Designing an antibody Fv against a CARD domain-containing protein

The target is a CARD domain-containing protein from Elopomorpha: MGSVSTDSERAGAAQLVSAQSAPAPQSAVVRFVDDHRAELIQRVTLVEPIADALKHLIQDEAYSNIRAARTSQEKMRVLYQALHSGGPVLKAAFYTALYQKEPHLVQHLGAV

The starting Fv, numbered sequentially along each chain: VH: QVQLQESGPGLVAPSQSLSITCTVSGFSFTDSNFNWVRQPPGKGLEWLGMIEYDGDPKYNSALKSRLSISKDNSKSQVFLKMNSLHTDDTARYYCARDLANVMAYWGQGTTVTVSS VL: DIVLTQSPASLSASVGETVTITCRASGNSHGHLAWYQQKQGKSPQLLVYYADFLEDGVPSRFSGSGSGTQYSLKINSLQPDDFGSYYCQHFFGTTTFGGGTKLEIK

Modelled complex:
Amino acid sequence: MGSVSTDSERAGAAQLVSAQSAPAPQSAVVRFVDDHRAELIQRVTLVEPIADALKHLIQDEAYSNIRAARTSQEKMRVLYQALHSGGPVLKAAFYTALYQKEPHLVQHLGAV
Amino acid sequence: QVQLQESGPGLVAPSQSLSITCTVSGFSFTDSNFNWVRQPPGKGLEWLGMIEYDGDPKYNSALKSRLSISKDNSKSQVFLKMNSLHTDDTARYYCARDLANVMAYWGQGTTVTVSS
Amino acid sequence: DIVLTQSPASLSASVGETVTITCRASGNSHGHLAWYQQKQGKSPQLLVYYADFLEDGVPSRFSGSGSGTQYSLKINSLQPDDFGSYYCQHFFGTTTFGGGTKLEIK
Repeated sequence: MGSVSTDSERAGAAQLVSAQSAPAPQSAVVRFVDDHRAELIQRVTLVEPIADALKHLIQDEAYSNIRAARTSQEKMRVLYQALHSGGPVLKAAFYTALYQKEPHLVQHLGAV
Repeated sequence: QVQLQESGPGLVAPSQSLSITCTVSGFSFTDSNFNWVRQPPGKGLEWLGMIEYDGDPKYNSALKSRLSISKDNSKSQVFLKMNSLHTDDTARYYCARDLANVMAYWGQGTTVTVSS
Repeated sequence: DIVLTQSPASLSASVGETVTITCRASGNSHGHLAWYQQKQGKSPQLLVYYADFLEDGVPSRFSGSGSGTQYSLKINSLQPDDFGSYYCQHFFGTTTFGGGTKLEIK
């Protein structure tokens, strides 16, 4: 919980579109975060530094649960639960933090 | 409703120091990051620096030696100090609340003129 | 530090026209680009962030696009209220603004 959420709610309101049209109007960085969930859970090691960069945007309980988890994979699963709840603005901020802390991994997966 | 309001000296002599205060209301101050941006008359926007929610400041590298950014959580205030002023520092100074690394909320700005 | 070059520096257009403003970054911004509108005598207002997210309350005739080093802001069906200056902002690592584009209504 960092701020009044009107910006994040609107950014997350990408509409379902017909199969004939362009992908739903959401940020490419949000799609990156969603599309690479499984590999990011397995490969990210600097989970606590990333969570620290996001601390102002996530609830205190979620942050504490991330720190309390035993493995990087468990920490990432908890982080992804927070991302799902926080919506597309939090996912975009996560992409920024992830790129800052794990640039080679992001580049390997196809940086936006 | 989020509000940010800058308060500064108006007129300052060259070589003196500038202090501007941003007073914030309408949201959790302690959980927020804040930016300082200036705009010389008729010119574009220039980022000066920011302060993260935990009090860690970051600065425009070209201006870093002259800048200091701090905050007071108990007063919901962010501070900008700039030393060794030049007439080129004449500008409108804005504070802005950072949301996901972008400036979603801006103050009205305060004009500072550096003149002898 | 990333340098942002906006084009054009100024632009005149009629109500109803579609205009496109571009922002070229000296290095890859990885979608970390925002657009702001500033009307005469007012504070900047966020329009678009992360290249293609439209800020809440911004009319849908505004849209952003781009990746890498090339980004654009498109304004469809230009309205009188749209004139002013437009700035792009890079916000990965360092924060920088483009030089601005002044949009004048004919």

All structures and binding effects here are model predictions, and experiments might show something different.

1. What does heavy D31Y, in CDR-H1, do to the starting design? It is predicted to be helpful, and the variant becomes the template for further substitutions. The aspartate only grazes target H56, and the tyrosine merely brushes target K55, H56 and D60. The pose shifts, however, bringing heavy L99 against target V89, light Y50 against target T96 and light F53 against target A92, so the benefit may be indirect.

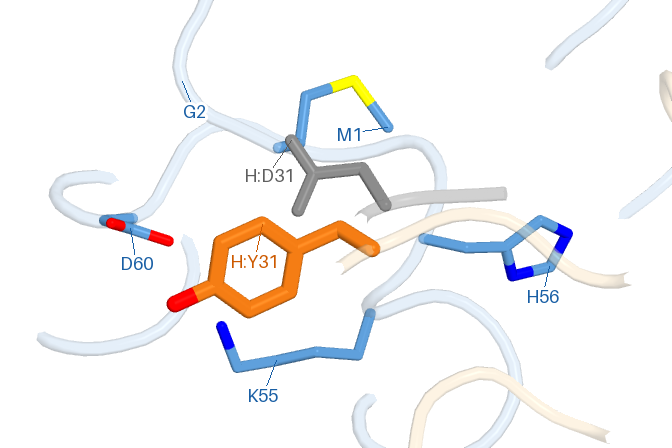
Heavy D31Y, with the old side chain in gray, the new in orange, and target residues including K55, H56 and D60 in blue. The close-ups each come from a single predicted structure, whose polar contacts are dashed; the description keeps to bonds found in a majority of the models.

2. What if heavy N101G comes together with light H32F, Y49W and Y50F? Predicted binding is about the same, and the template stays. The phenylalanines keep nonpolar contact with the target helix around Y95 but give up hydrogen bonds to its T96 and A92 backbone. The glycine makes no lasting contact, while the tryptophan settles against target V89 and A92 in a shifted pose. Added packing may balance the lost bonds.

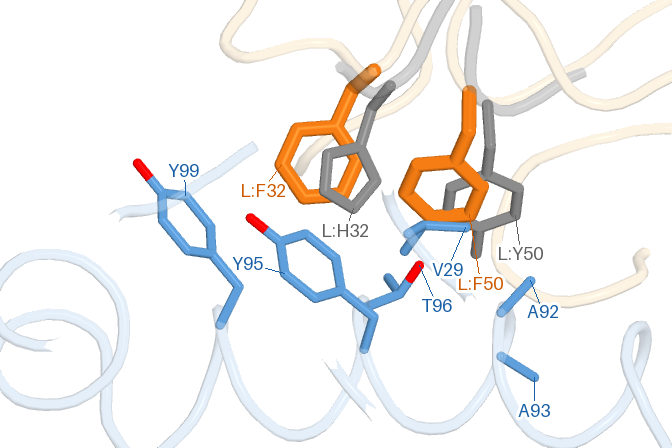
Light Y50F and H32F beside target V29, A92, A93, Y95, T96 and Y99.

3. How does light H32F, in CDR-L1, fare alone? The variant is predicted to bind worse. Phenylalanine still lies against target Y95 and T96 and also reaches target Y99, but it cannot make histidine's hydrogen bond to target T96. That bond seems worth more than the extra packing, and the accompanying substitutions in trial 2 may have masked its loss.

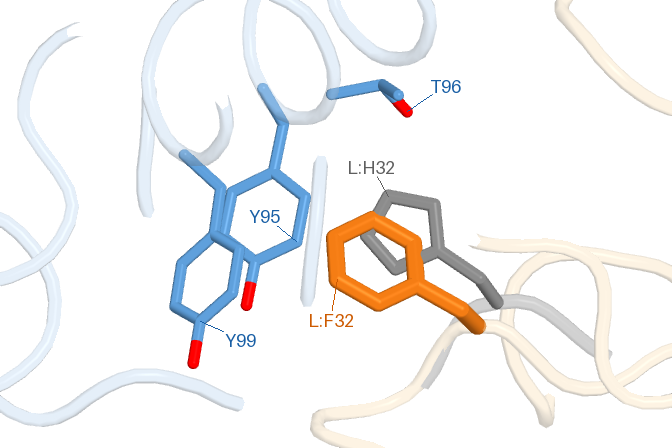
Light H32F with target Y95, T96 and Y99.

4. What comes of heavy Y31M with light G31S, H32Y and Y49I? The set is predicted to be very harmful. The Fv cannot be placed reliably, so its new contacts are unknown. Replacing light H32, which hydrogen-bonds to target T96, is a plausible cause, but this trial cannot separate it from the rest.

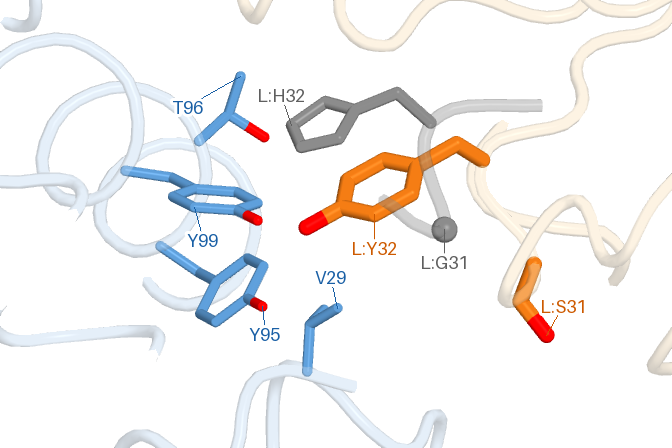
Light H32Y and G31S near target V29, Y95, T96 and Y99.

5. And heavy Y53V with light H30Y, Y50G and D52S? This variant is predicted to bind far worse, with no trustworthy placement. In the template, each replaced residue makes hydrogen bonds: heavy Y53 to the target D52 backbone, light H30 to target Y99, light Y50 to target T96 and the A92 backbone, and light D52 to the target A28 backbone. Disturbing them together probably removes too much support.

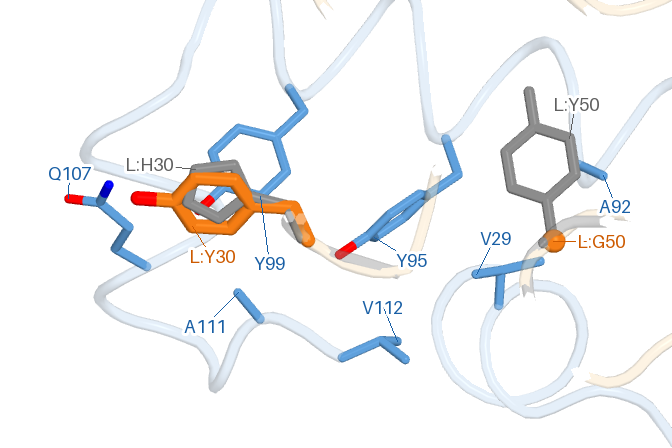
Light Y50G and H30Y, laid onto the template's pose, with target residues including V29, A92, Y95 and Y99.

6. What happens with light F92N, in CDR-L3? The variant is predicted to bind better and becomes the template. Phenylalanine rests against target Y99 and Q100, whereas asparagine hydrogen-bonds to that glutamine, suggesting that an amide suits this polar spot. Nearby, light H30 trades its bond to target Y99 for one from its own backbone to target Y95. Light H32 gains contact with target Y99, as does heavy A100 with target A93.

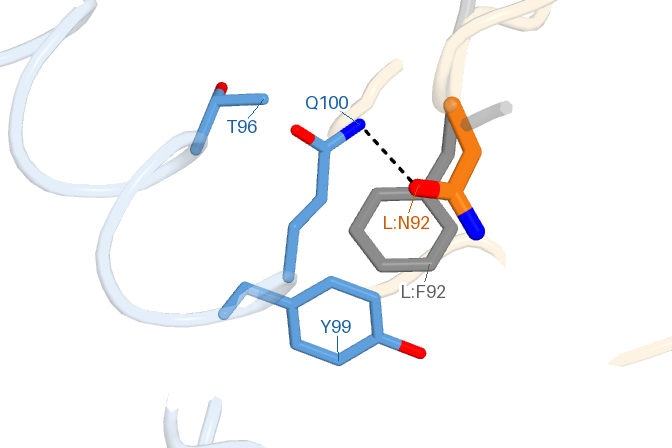
Light F92N beside target T96, Y99 and Q100.

7. Does the extra methylene of light D52E, in CDR-L2, matter? It is predicted to be harmful. Glutamate keeps the contact with target S27 and the hydrogen bond to the target A28 backbone, but loses aspartate's hydrogen bond to that serine. The longer chain may position the same charge less well, although packing also changes elsewhere.

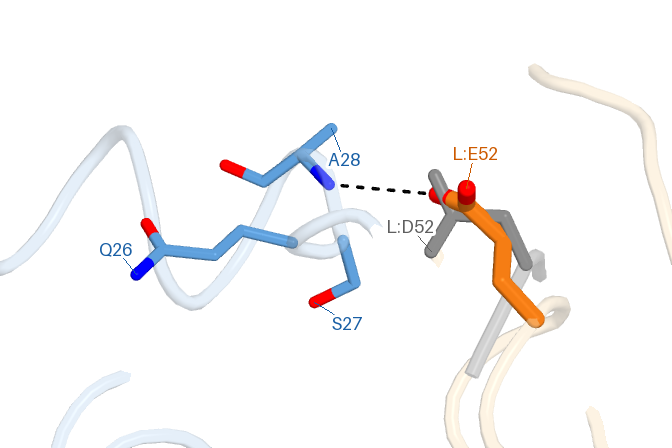
Light D52E with target Q26, S27 and A28.

8. What if all the heavy CDRs change at once, through N33G, Y53F, L99F and A100K? Predicted binding is far worse, and no dependable pose emerges. Heavy Y53 loses the hydroxyl available to bond with the target D52 backbone, and a long, charged lysine replaces an alanine that sits against target A93. Either could hurt, but no substitution can be singled out.

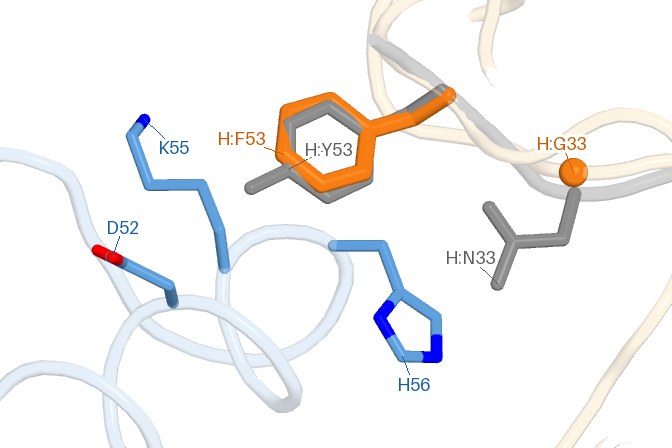
Heavy Y53F and N33G, laid onto the template's pose, near target D52, K55 and H56.

9. How about heavy Y31N and L99Y with light G31F and G93N? The combination is predicted to be helpful and becomes the template. In CDR-H3, heavy Y99 keeps leucine's contact with target V89 and adds target L57, while the heavy A100 backbone gains a hydrogen bond to target H56. Light F31 covers target A28, V29 and V112, where glycine hardly reached the last of these. The new asparagines only skim the target. The rings look like the useful changes, though this trial isolates neither.

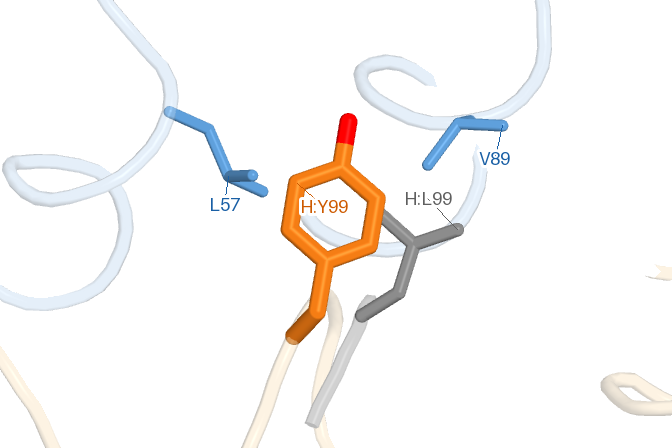
Heavy L99Y beside target L57 and V89.

10. What does the framework substitution light Y49N do? The variant is predicted to bind worse. Tyrosine leans on target V89, while the shorter, polar asparagine finds no stable partner, and the bond from the heavy A100 backbone to target H56 disappears. A large ring seems to suit this hydrophobic spot, consistent with tryptophan's packing there in trial 2.

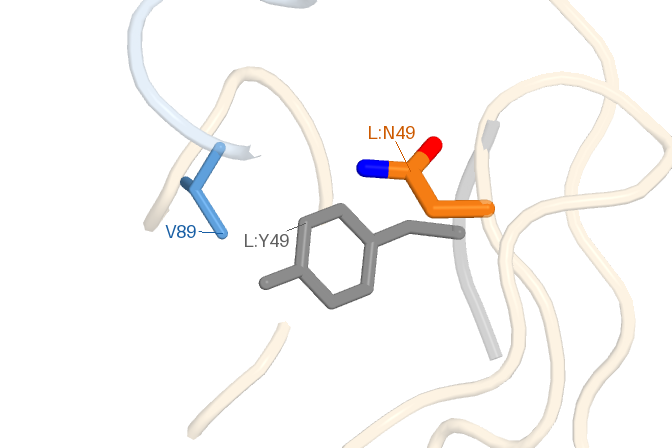
Light Y49N with target V89.

11. What about light H32Y by itself? It is predicted to be very harmful, leaving the pose uncertain. Histidine nestles among target Y95, T96 and Y99 and hydrogen-bonds to the threonine. Tyrosine may be too long to fit or to reproduce that bond, which would explain why it costs more than phenylalanine. This substitution might also suffice to explain trial 4.

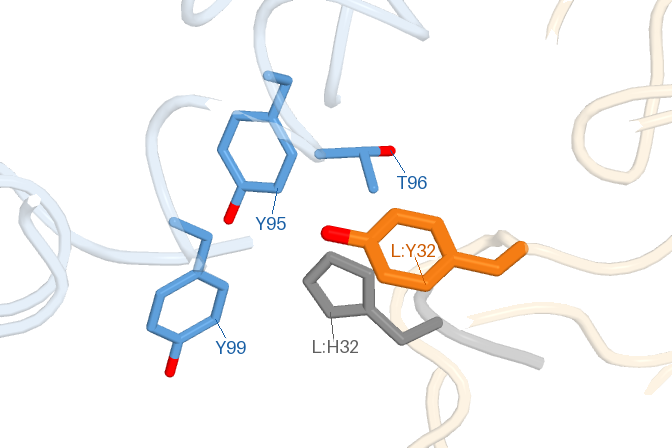
Light H32Y near target Y95, T96 and Y99.

12. What follows from light F31S, in CDR-L1? Predicted binding is worse. Serine touches target V112 and hydrogen-bonds to its backbone, but gives up the ring's contacts with target A28 and V29. The heavy A100 bond to target H56 is also lost. Covering this nonpolar patch appears to count for more than the new bond, supporting a role for light F31 in trial 9.

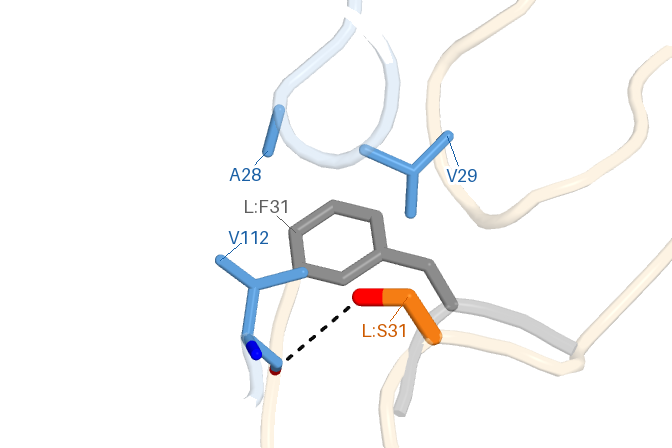
Light F31S beside target A28, V29 and V112.

13. What does adding a hydroxyl through light F53Y, in CDR-L2, bring? The variant is predicted to bind worse. The ring still meets target S27, P88 and V89 but leaves target A92 as the pose shifts. Light D52 gains hydrogen bonds, while heavy A100 loses its bond to target H56. The hydroxyl finds no bonding partner on the target and may be awkward on this largely nonpolar surface.

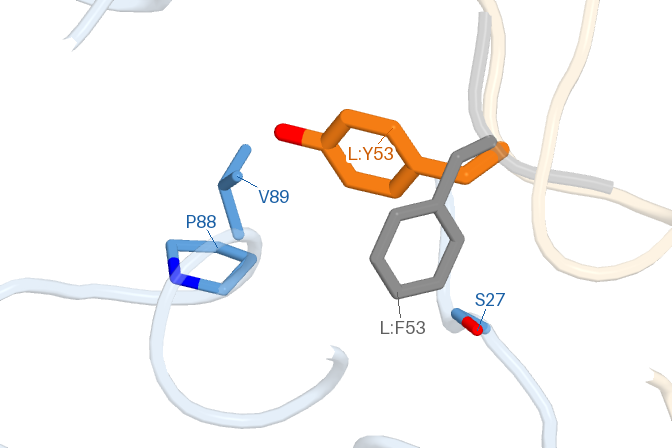
Light F53Y, with the old binder laid onto the new pose, near target S27, P88 and V89.

14. How do heavy Y99T and N101G fare with light Y50K and F53W? Together they are predicted to be very harmful, and no reliable complex is modelled. They remove the ring against target L57 and V89, the asparagine against target T96, and the tyrosine bonded to target A92 and T96, while enlarging the ring beside target P88. How the damage divides among them is unknown.

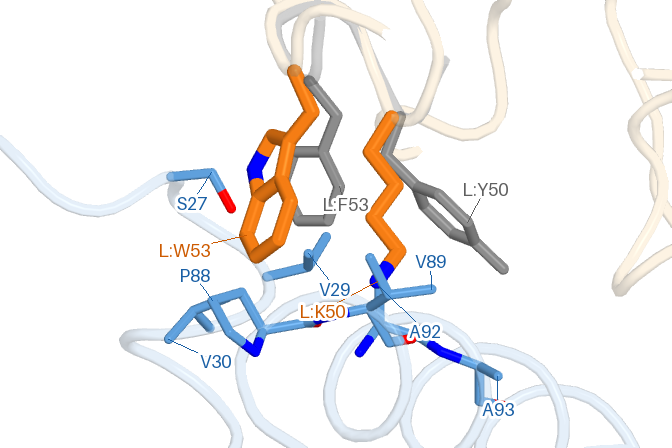
Light F53W and Y50K, laid onto the template's pose, with target residues including V29, P88, V89 and A92.

15. What does removing a charge with light D52N do? It is predicted to be harmless but no improvement, so the template stays. In this template aspartate only brushes target S27, while asparagine hydrogen-bonds to the target Q26 backbone. Heavy R97 also gains a salt bridge to target D7, and heavy Y99 meets target D7 and R10. The added contacts do not explain the unchanged outcome.

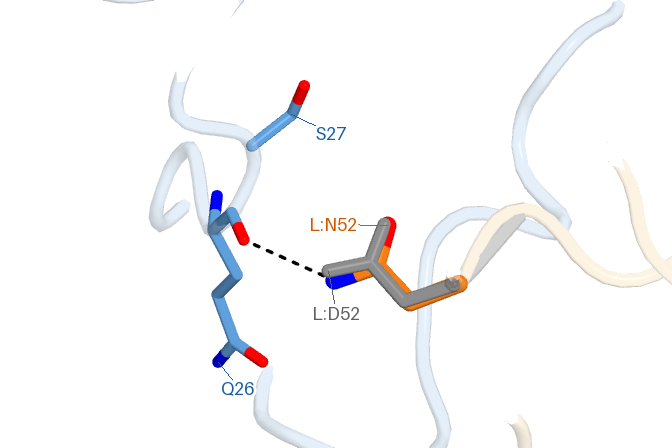
Light D52N, with the old binder laid onto the new pose, beside target Q26 and S27.

The best design is the template from trial 9, predicted to bind far better than the start and modelled with a confident interface. Relative to the start, it carries heavy D31N and L99Y and light G31F, F92N and G93N: VH: QVQLQESGPGLVAPSQSLSITCTVSGFSFTNSNFNWVRQPPGKGLEWLGMIEYDGDPKYNSALKSRLSISKDNSKSQVFLKMNSLHTDDTARYYCARDYANVMAYWGQGTTVTVSS VL: DIVLTQSPASLSASVGETVTITCRASGNSHFHLAWYQQKQGKSPQLLVYYADFLEDGVPSRFSGSGSGTQYSLKINSLQPDDFGSYYCQHFNNTTTFGGGTKLEIK

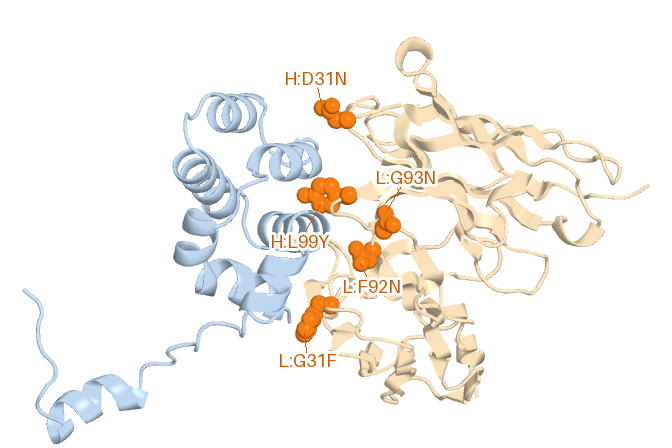
The whole final complex, with the target in pale blue, the binder in pale orange, and side chains that differ from the start as orange spheres.

What, then, does this target want? The predictions favor an interface carried mostly by the light chain along the target helix from P88 to Q100. Its polar groups suit well-placed hydrogen bonds: a compact histidine at light 32 for target T96, and asparagine at light 92 for target Q100. Light Y50 also bonds to target T96 and the A92 backbone, though it is never changed alone.

The nonpolar patches favor rings: light F31 on target A28, V29 and V112, light Y49 on target V89, and light F53 on target P88, V89 and A92. Heavy Y99 on target L57 and V89 fits this pattern, with less direct evidence, and the neighboring heavy A100 backbone bond to target H56 may be worth preserving.

The predictions argue against phenylalanine or tyrosine at light 32, small polar residues at light 31 or 49, glutamate at light 52 and tyrosine at light 53. Replacing several hydrogen-bonding or well-packed residues at once is also usually predicted to be harmful.